Acylphosphatase is a small enzyme that hydrolyses acyl phosphates, and a bacterial form served here as the target for a 117-residue nanobody. The site lay across two of its helices and an adjoining loop residue, where nonpolar side chains sat among charged ones. All structures and effects on binding described here were computed, and none was measured.

Target sequence: MADREAHVIVSGRVQGVWFRASTKEAADRVGARGWVRNLPDGRVEALIQGSEEQVRAVIDFMKVGPPGARVEDIQVVWKEPDQVYDSFSITYA

Starting nanobody: QVQLVESGGGLVQAGGSLRLSCAASGIILSKVINAWYRQDPGKQRALVARILPSGYITYDDSVKGRFTISRDNAKNTVHLQMNSLKPEDTAVYYCNALPLRLLRDYWGQGTQVTVSS

Predicted starting complex, target first:
């Protein structure tokens, strides 16, 4: 199975609303790997690895986010993986 | 309101086959993540097979090539075909449905699979 990788940045009301925790739960449940973190400027950043279908499922979740979130913009860049992750983690830089 | 009902478990000889079925009401299985989990005594439930709404399927390595998950959208059912059964496959098997947008699991009550040597 060919792994795909997406770099995702979401903007809006996305910090302090359980966004990272919910994204990790979604990623774990679809079987995707990678990480998610808060950025100092108030955005949330993720790197998502898996099949195209797994990665798209996590991206689709992030377009809406958890109930307390309001996602105003999402940026997605697809790229070739250069590092393999074996789990999905909340990180801090 | 959401109900998942497993069937098809039982006692089978090693090398045999079983087909597990999960009938759903109150939820549309084609729109959610479906999975089969197993539970050994004293352990947490472990993923056996998963099918995404897209149709993408993942298997635990120990069952790959022997088990097949499938979904019948018209009947709103999900199945696990279990071939070449081994005594190690003995466990309670649970149907799971997860609408990813809500992150709220629904579980069946489980069906026992016992594989004799």
């Amino acid at each position: 199975m060919a792994d795909r990788e997406a770099h995702v940045i979401v903007s809006g009301r996305v910090q302090g609303v359980w966004f990272r925790a919910s994204t990790k739960e979604a990623a774990d449940r679809v079987g995707a790997r990678g990480w998610v973190r808060n950025l100092p400027d108030g955005r949330v950043e993720a790197l998502i690895q898996g099949s195209e279908e797994q990665v798209r499922a996590v991206i689709d979740f992030m377009k809406v986010g958890p109930p307390g979130a309001r996602v105003e913009d999402i940026q997605v860049v697809w790229k070739e993986p250069d590092q393999v992750y074996d789990s999905f983690s909340i990180t801090y830089a | 309101q959401v109900q998942l009902v497993e069937s098809g478990g039982g006692l089978v000889q090693a090398g045999g086959s079983l087909r597990l079925s999960c009938a759903a009401s109150g939820i549309i299985l084609s729109k959610v993540i479906n999975a089969w989990y197993r539970q050994d005594p004293g352990k947490q439930r472990a993923l056996v097979a998963r099918i995404l709404p897209s149709g993408y399927i993942t298997y635990d390595d120990s069952v790959k090539g022997r088990f097949t998950i499938s979904r019948d959208n018209a009947k709103n059912t999900v199945h696990l075909q279990m071939n070449s059964l081994k005594p190690e496959d003995t466990a309670v098997y649970y149907c799971n449905a997860l609408p990813l947008r809500l992150l709220r699991d629904y579980w069946g009550q489980g069906t026992q699979v016992t594989v004799s040597s």

Residues were numbered sequentially along each chain, without an antibody numbering scheme. In the starting model, the binder's CDR1 met target Arg29 and Val30 through Ile33. CDR2 reached from those residues to target Ser51, Glu53 and Gln54. CDR3 laid leucines against the helices and paired its Asp105 with target Arg29. Each candidate carried substitutions in the binder and was compared with the baseline, the best design up to that point.

## Candidate 1: position 56

With p.Tyr56Ser in CDR2, the binder was predicted to bind the target just as tightly. The tyrosine had rested against target Ser51, Glu53 and Gln54, whereas serine only grazed Glu53. Binder Arg50 lost its hold on target Val30, and binder Leu52 left Gln54. New hydrogen bonds from binder Ser54 to Glu53 may have offset these losses. The baseline was unchanged.

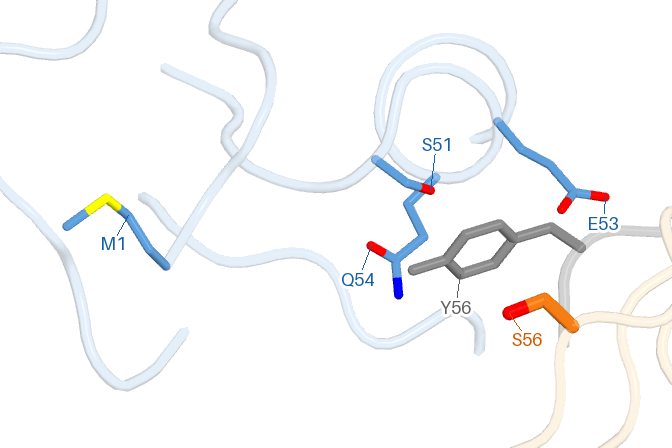
The p.Tyr56Ser substitution near target Ser51, Glu53 and Gln54, with the old side chain in gray, the new one in orange and target residues in blue. Dashes in these pictures mark polar contacts in a single prediction; the description keeps to bonds found in a majority of the models.

## Candidate 2: positions 52 and 58

Predicted binding after p.Leu52Lys and p.Thr58Ser, both in CDR2, deteriorated sharply. Leu52 had lain against target Val30 and Gln54, while Thr58 only brushed Gln54. The candidate could not be placed reliably on the target, so its contacts were unknown and the effects of the two substitutions could not be separated.

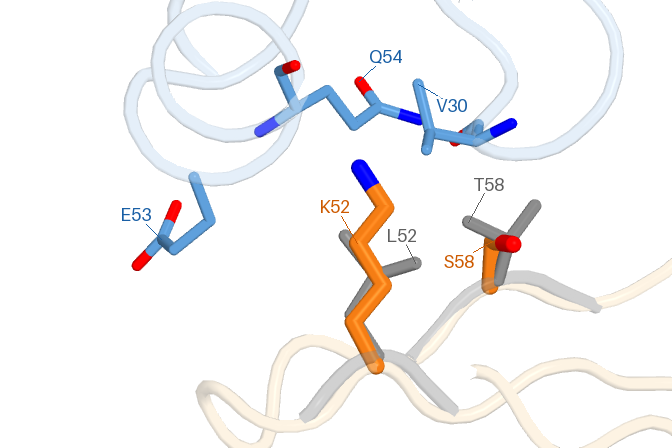
The p.Leu52Lys and p.Thr58Ser variant, overlaid on the baseline pose near target Val30, Glu53 and Gln54.

## Candidate 3: position 33

The sequence containing p.Ile33Val in CDR1 was expected to bind the target more tightly. Isoleucine had pressed against target Arg29 and Val30, which the shorter valine only skimmed, and binder Leu100 lost contact with target Ala57. The smaller side chain may have eased crowding, but the contacts themselves did not explain the gain. This candidate became the baseline.

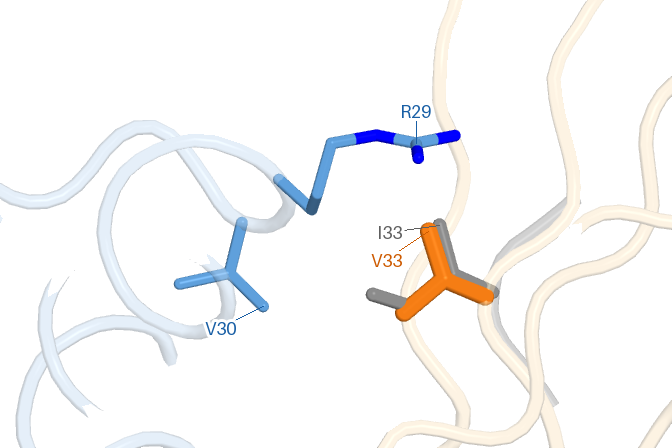
The p.Ile33Val substitution beside target Arg29 and Val30.

## Candidate 4: positions 56 and 58

With p.Tyr56Ser and p.Thr58Asn, the modelled binder held the target far less tightly. Ser56 kept contact with target Glu53 but gave up Ser51 and Gln54. Asn58 formed a hydrogen bond to Gln54, which threonine had scarcely reached, yet this did not rescue the pair. Because Ser56 alone had been tolerated, the cost may have come from Asn58, from the combination or from the new Val33 background.

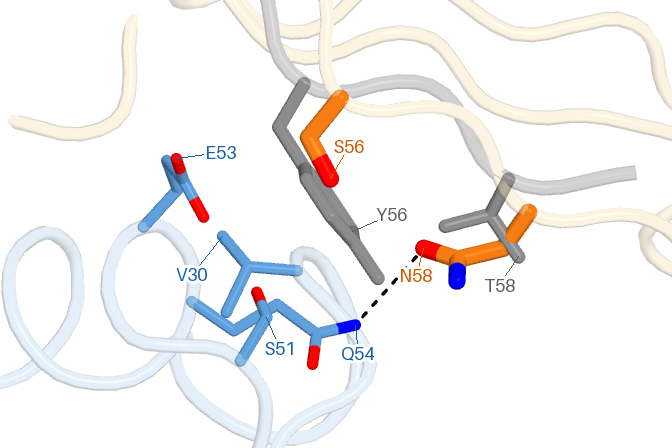
The p.Tyr56Ser and p.Thr58Asn substitutions near target Val30, Ser51, Glu53 and Gln54.

## Candidate 5: position 52

Computed binding after p.Leu52Lys alone deteriorated greatly. No dependable pose emerged, as in candidate 2, showing that lysine could cause the loss without a change at position 58. Leucine had covered target Val30 and Gln54, and a charged group was probably costly to bury against the nonpolar valine.

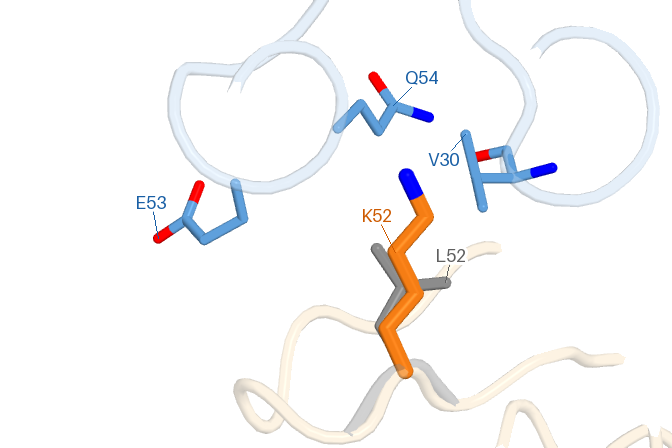
The p.Leu52Lys variant, overlaid on the baseline pose near target Val30, Glu53 and Gln54.

## Candidate 6: position 56

The sequence containing p.Tyr56Trp was predicted to bind the target more loosely. Tryptophan retained the contacts with target Ser51, Glu53 and Gln54 and also reached Met1. However, binder Arg50 lost its hydrogen bond to the backbone of target Val30. The larger ring may have nudged CDR2 out of its preferred fit.

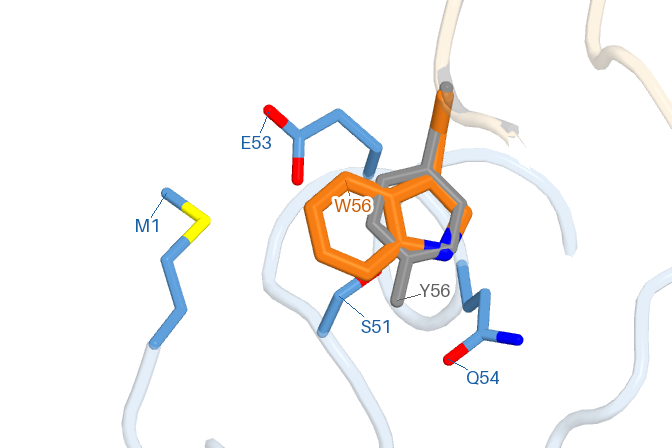
The p.Tyr56Trp substitution among target Met1, Ser51, Glu53 and Gln54.

## Candidate 7: position 96

With p.Asn96Asp in CDR3, the binder was expected to bind about as tightly as before. A hydrogen bond to target Arg29 became a salt bridge. That arginine already had a partner in binder Asp105, so another carboxylate may have added only enough to repay the cost of shedding its water. The baseline kept Asn96.

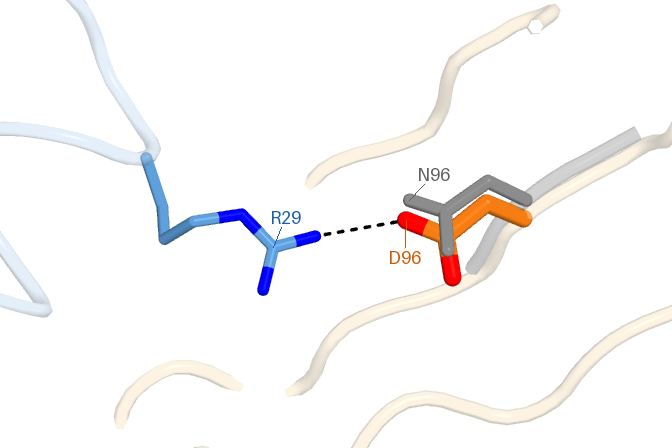
The p.Asn96Asp substitution beside target Arg29.

## Candidate 8: positions 54 and 101

Predicted binding after p.Ser54Arg in CDR2 and p.Arg101Leu in CDR3 improved. Like serine, Arg54 lay against target Glu53, but its backbone now formed a hydrogen bond to that residue, as did the backbones of binder Gly55 and Tyr56. Arg101 had made no lasting contact, whereas leucine settled against target Phe61, a natural nonpolar partner. Binder Leu100 also regained target Ala57. Either substitution or both could have supplied the gain, and both entered the baseline.

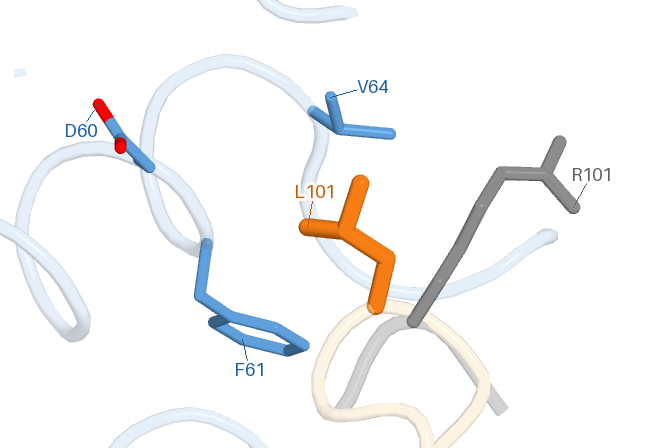
The p.Arg101Leu substitution near target Asp60, Phe61 and Val64.

## Candidate 9: positions 56 and 101

The sequence containing p.Tyr56Glu and p.Leu101Arg bound the target much more loosely in the model. Glu56 kept the backbone hydrogen bond to target Glu53, but lost Ser51 and Gln54 and brought a negative charge close to Glu53. The restored Arg101 abandoned target Phe61. Hydrogen bonds from binder Gly55 to Glu53 and from binder Arg50 to the backbone of target Arg29 also disappeared. Repulsion and lost nonpolar contact were both plausible causes.

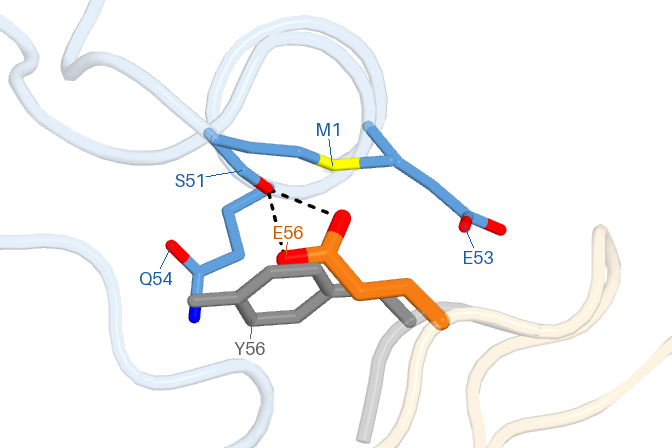
The p.Tyr56Glu substitution near target Met1, Ser51, Glu53 and Gln54.

## Candidate 10: positions 52 and 101

With p.Leu52Ser and p.Leu101Gly, the binder was predicted to bind far less tightly. Leu52 had contacted target Val30, Glu53 and Gln54, and Leu101 had met Phe61. The variant yielded no trustworthy arrangement of the complex. Removing nonpolar bulk from two loops probably weakened the fit, although the share of each substitution was unknown.

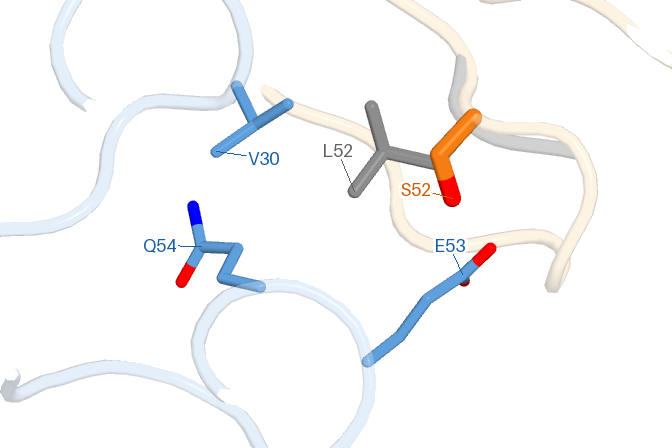
The p.Leu52Ser substitution, overlaid on the baseline pose near target Val30, Glu53 and Gln54.

## Candidate 11: position 54

Modelled binding after p.Arg54Asn deteriorated severely, and the binder's position became uncertain. Arginine had lain along target Glu53 while its backbone bonded to it. Its length and positive charge may have steadied the loop beside the acid, although no salt bridge had been seen. Serine had supported a pose in earlier designs, so loss of charge was at most a partial explanation.

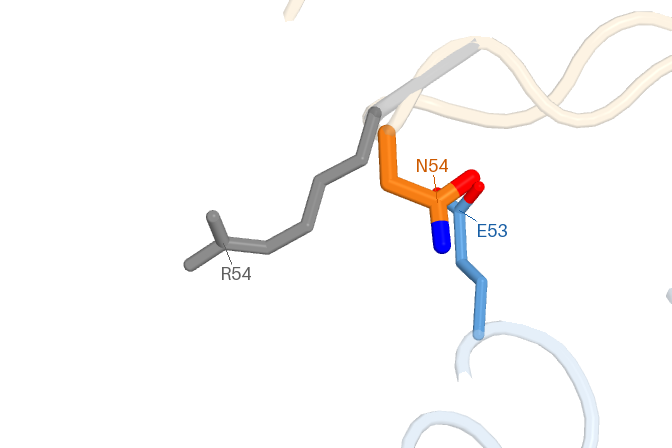
The p.Arg54Asn variant, overlaid on the baseline pose beside target Glu53.

## Candidate 12: position 50

The sequence containing p.Arg50Asp in CDR2 was expected to bind far more loosely. Arginine had leaned against target Arg29 and Val30 and formed hydrogen bonds to their backbone. With aspartate, no credible pose was found. A short carboxylate was probably ill suited to a place beside backbone carbonyl oxygens and a nonpolar valine.

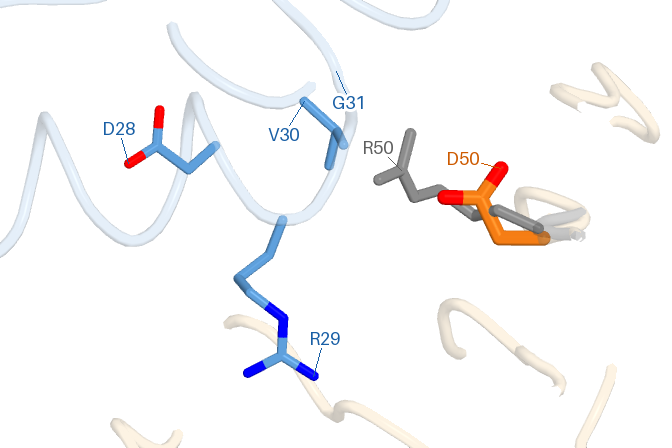
The p.Arg50Asp variant, overlaid on the baseline pose near target Asp28, Arg29, Val30 and Gly31.

## Candidate 13: positions 33 and 98

With p.Val33Thr in CDR1 and p.Leu98Val in CDR3, computed binding was much less tight. The direct contacts looked much the same: Thr33 skimmed target Arg29 and Val30, and Val98 still met Arg29. Elsewhere, binder Arg50 lost its hydrogen bond to the Val30 backbone, and binder Asn96 lost its bond to Arg29. Added polarity at position 33, reduced reach at 98 or both may have unsettled the arrangement around the arginine.

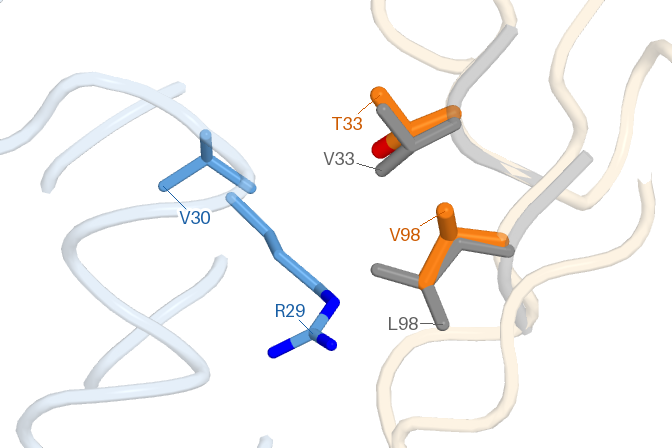
The p.Val33Thr and p.Leu98Val substitutions beside target Arg29 and Val30.

## Candidate 14: positions 50 and 99

Predicted binding after p.Arg50Leu in CDR2 and p.Pro99Arg in CDR3 improved. Leucine gave up arginine's backbone hydrogen bonds and its contact with target Arg29, but stayed against Val30. Those bonds were thus dispensable here, and nonpolar cover for the valine may have mattered more. Neither proline nor arginine at position 99 engaged the target persistently, but binder Leu101 newly reached target Asp60, perhaps through a shift in CDR3. The pair, whose effects were not separated, joined the baseline.

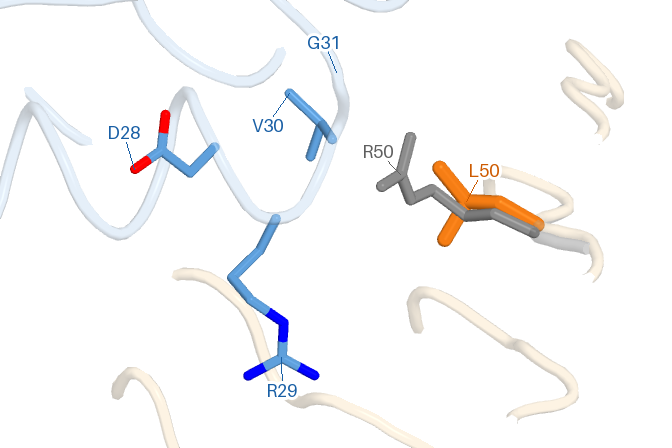
The p.Arg50Leu substitution near target Asp28, Arg29, Val30 and Gly31.

## Candidate 15: positions 53 and 105

The sequence containing p.Pro53Met in CDR2 and p.Asp105Asn in CDR3 was predicted to bind more loosely. Proline had hardly reached target Glu53, whereas the methionine backbone formed a hydrogen bond to it. At position 105, the salt bridge with target Arg29 gave way to a hydrogen bond, and binder Tyr37 also bonded to Arg29. The new bonds may not have made up for the lost charge pairing or proline's rigidity.

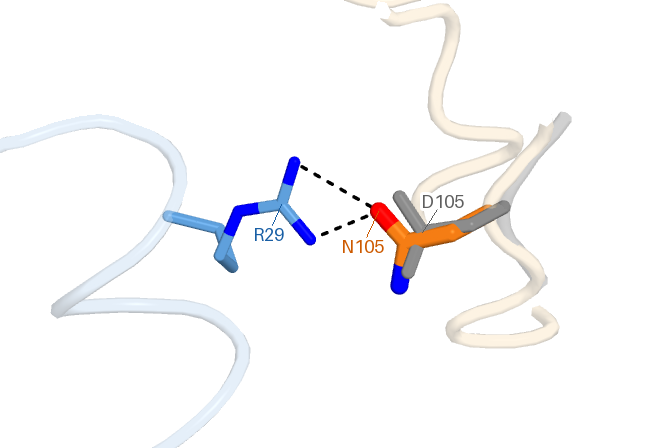
The p.Asp105Asn substitution beside target Arg29.

## Candidate 16: positions 50 and 54

With p.Leu50Arg and p.Arg54Asp, the binder was expected to bind far less tightly. Arg50 recovered its hydrogen bonds to the backbone of target Arg29 and Val30. Asp54, however, set a negative charge beside target Glu53, and the backbone bonds from binder positions 54 to 56 to that residue vanished. Binder Leu101 also left target Asp60. Since earlier baselines had accommodated Arg50, repulsion at Glu53 seemed the likelier main cause, though it was not tested alone.

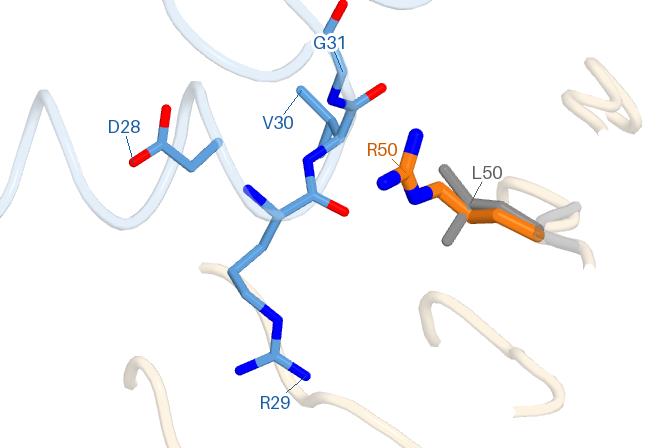
The p.Leu50Arg substitution near target Asp28, Arg29, Val30 and Gly31.

## Candidate 17: position 101

Computed binding after p.Leu101Phe deteriorated. Phenylalanine met target Asp60 and Phe61 just as leucine had, so the contacts offered no clear explanation. The rigid ring may have fitted this surface less well than the branched aliphatic chain.

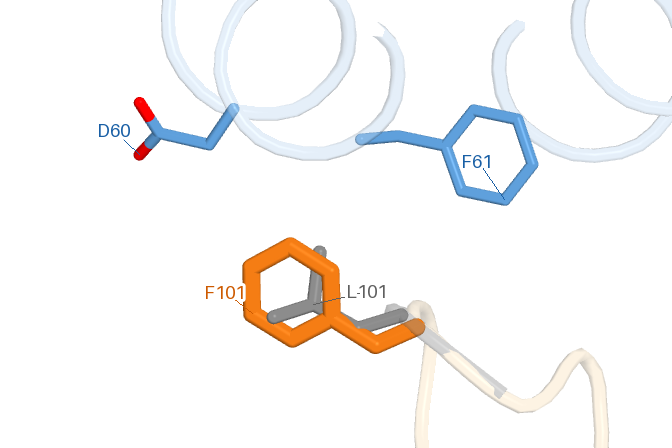
The p.Leu101Phe substitution beside target Asp60 and Phe61.

## Candidate 18: positions 58 and 105

The sequence containing p.Thr58Ser and p.Asp105Ser bound much more loosely in the model. Ser58, like threonine, only brushed target Gln54. Ser105 exchanged the salt bridge with target Arg29 for a hydrogen bond, and binder Tyr37 again bonded to the arginine. The parallel with candidate 15 pointed to the lost charge, although a contribution from position 58 could not be excluded.

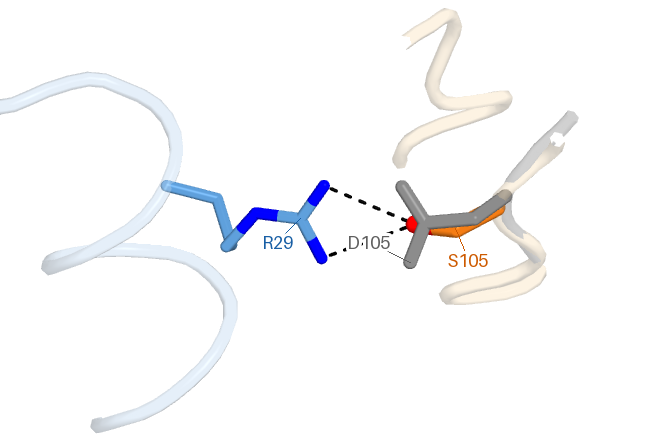
The p.Asp105Ser substitution beside target Arg29.

## The resulting design

Candidate 14 was the best design overall, carrying p.Ile33Val, p.Arg50Leu, p.Ser54Arg, p.Pro99Arg and p.Arg101Leu. Its interface was modelled with confidence, and it was predicted to bind far more tightly than the starting nanobody.

Final nanobody: QVQLVESGGGLVQAGGSLRLSCAASGIILSKVVNAWYRQDPGKQRALVALILPRGYITYDDSVKGRFTISRDNAKNTVHLQMNSLKPEDTAVYYCNALRLLLLRDYWGQGTQVTVSS

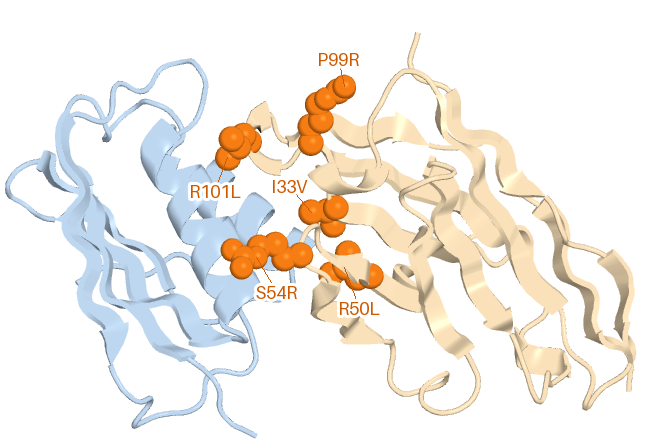
The final complex, with the target in pale blue, the binder in pale orange and side chains that differ from the start as orange spheres.

The predictions favored aliphatic cover across the two helices. Binder Leu50 and Leu52 met target Val30, and Leu101 met Asp60 and Phe61. Leu100 lay against Ala26, Val30 and Ala57, and Leu103 against Ser22, Glu25, Ala26 and Phe61, although neither was varied. Binder position 33 did better with valine than with isoleucine.

Two charged target residues organised the polar contacts. At Arg29, the predictions favored keeping binder Asp105, with Leu98 alongside and either asparagine or aspartate at 96. At Glu53, they favored Arg54 within a loop that offered backbone hydrogen bonds from positions 54 to 56, with Tyr56 lying over target Ser51, Glu53 and Gln54.

The predictions disfavored Asp50, Lys52, Asn54 and the larger rings of Trp56 and Phe101. Paired substitutions also argued, less directly, against acids at 54 or 56, neutral residues at 105, changes to Thr58 and small replacements for the interface leucines. An added contact or hydrogen bond did not by itself signal tighter predicted binding.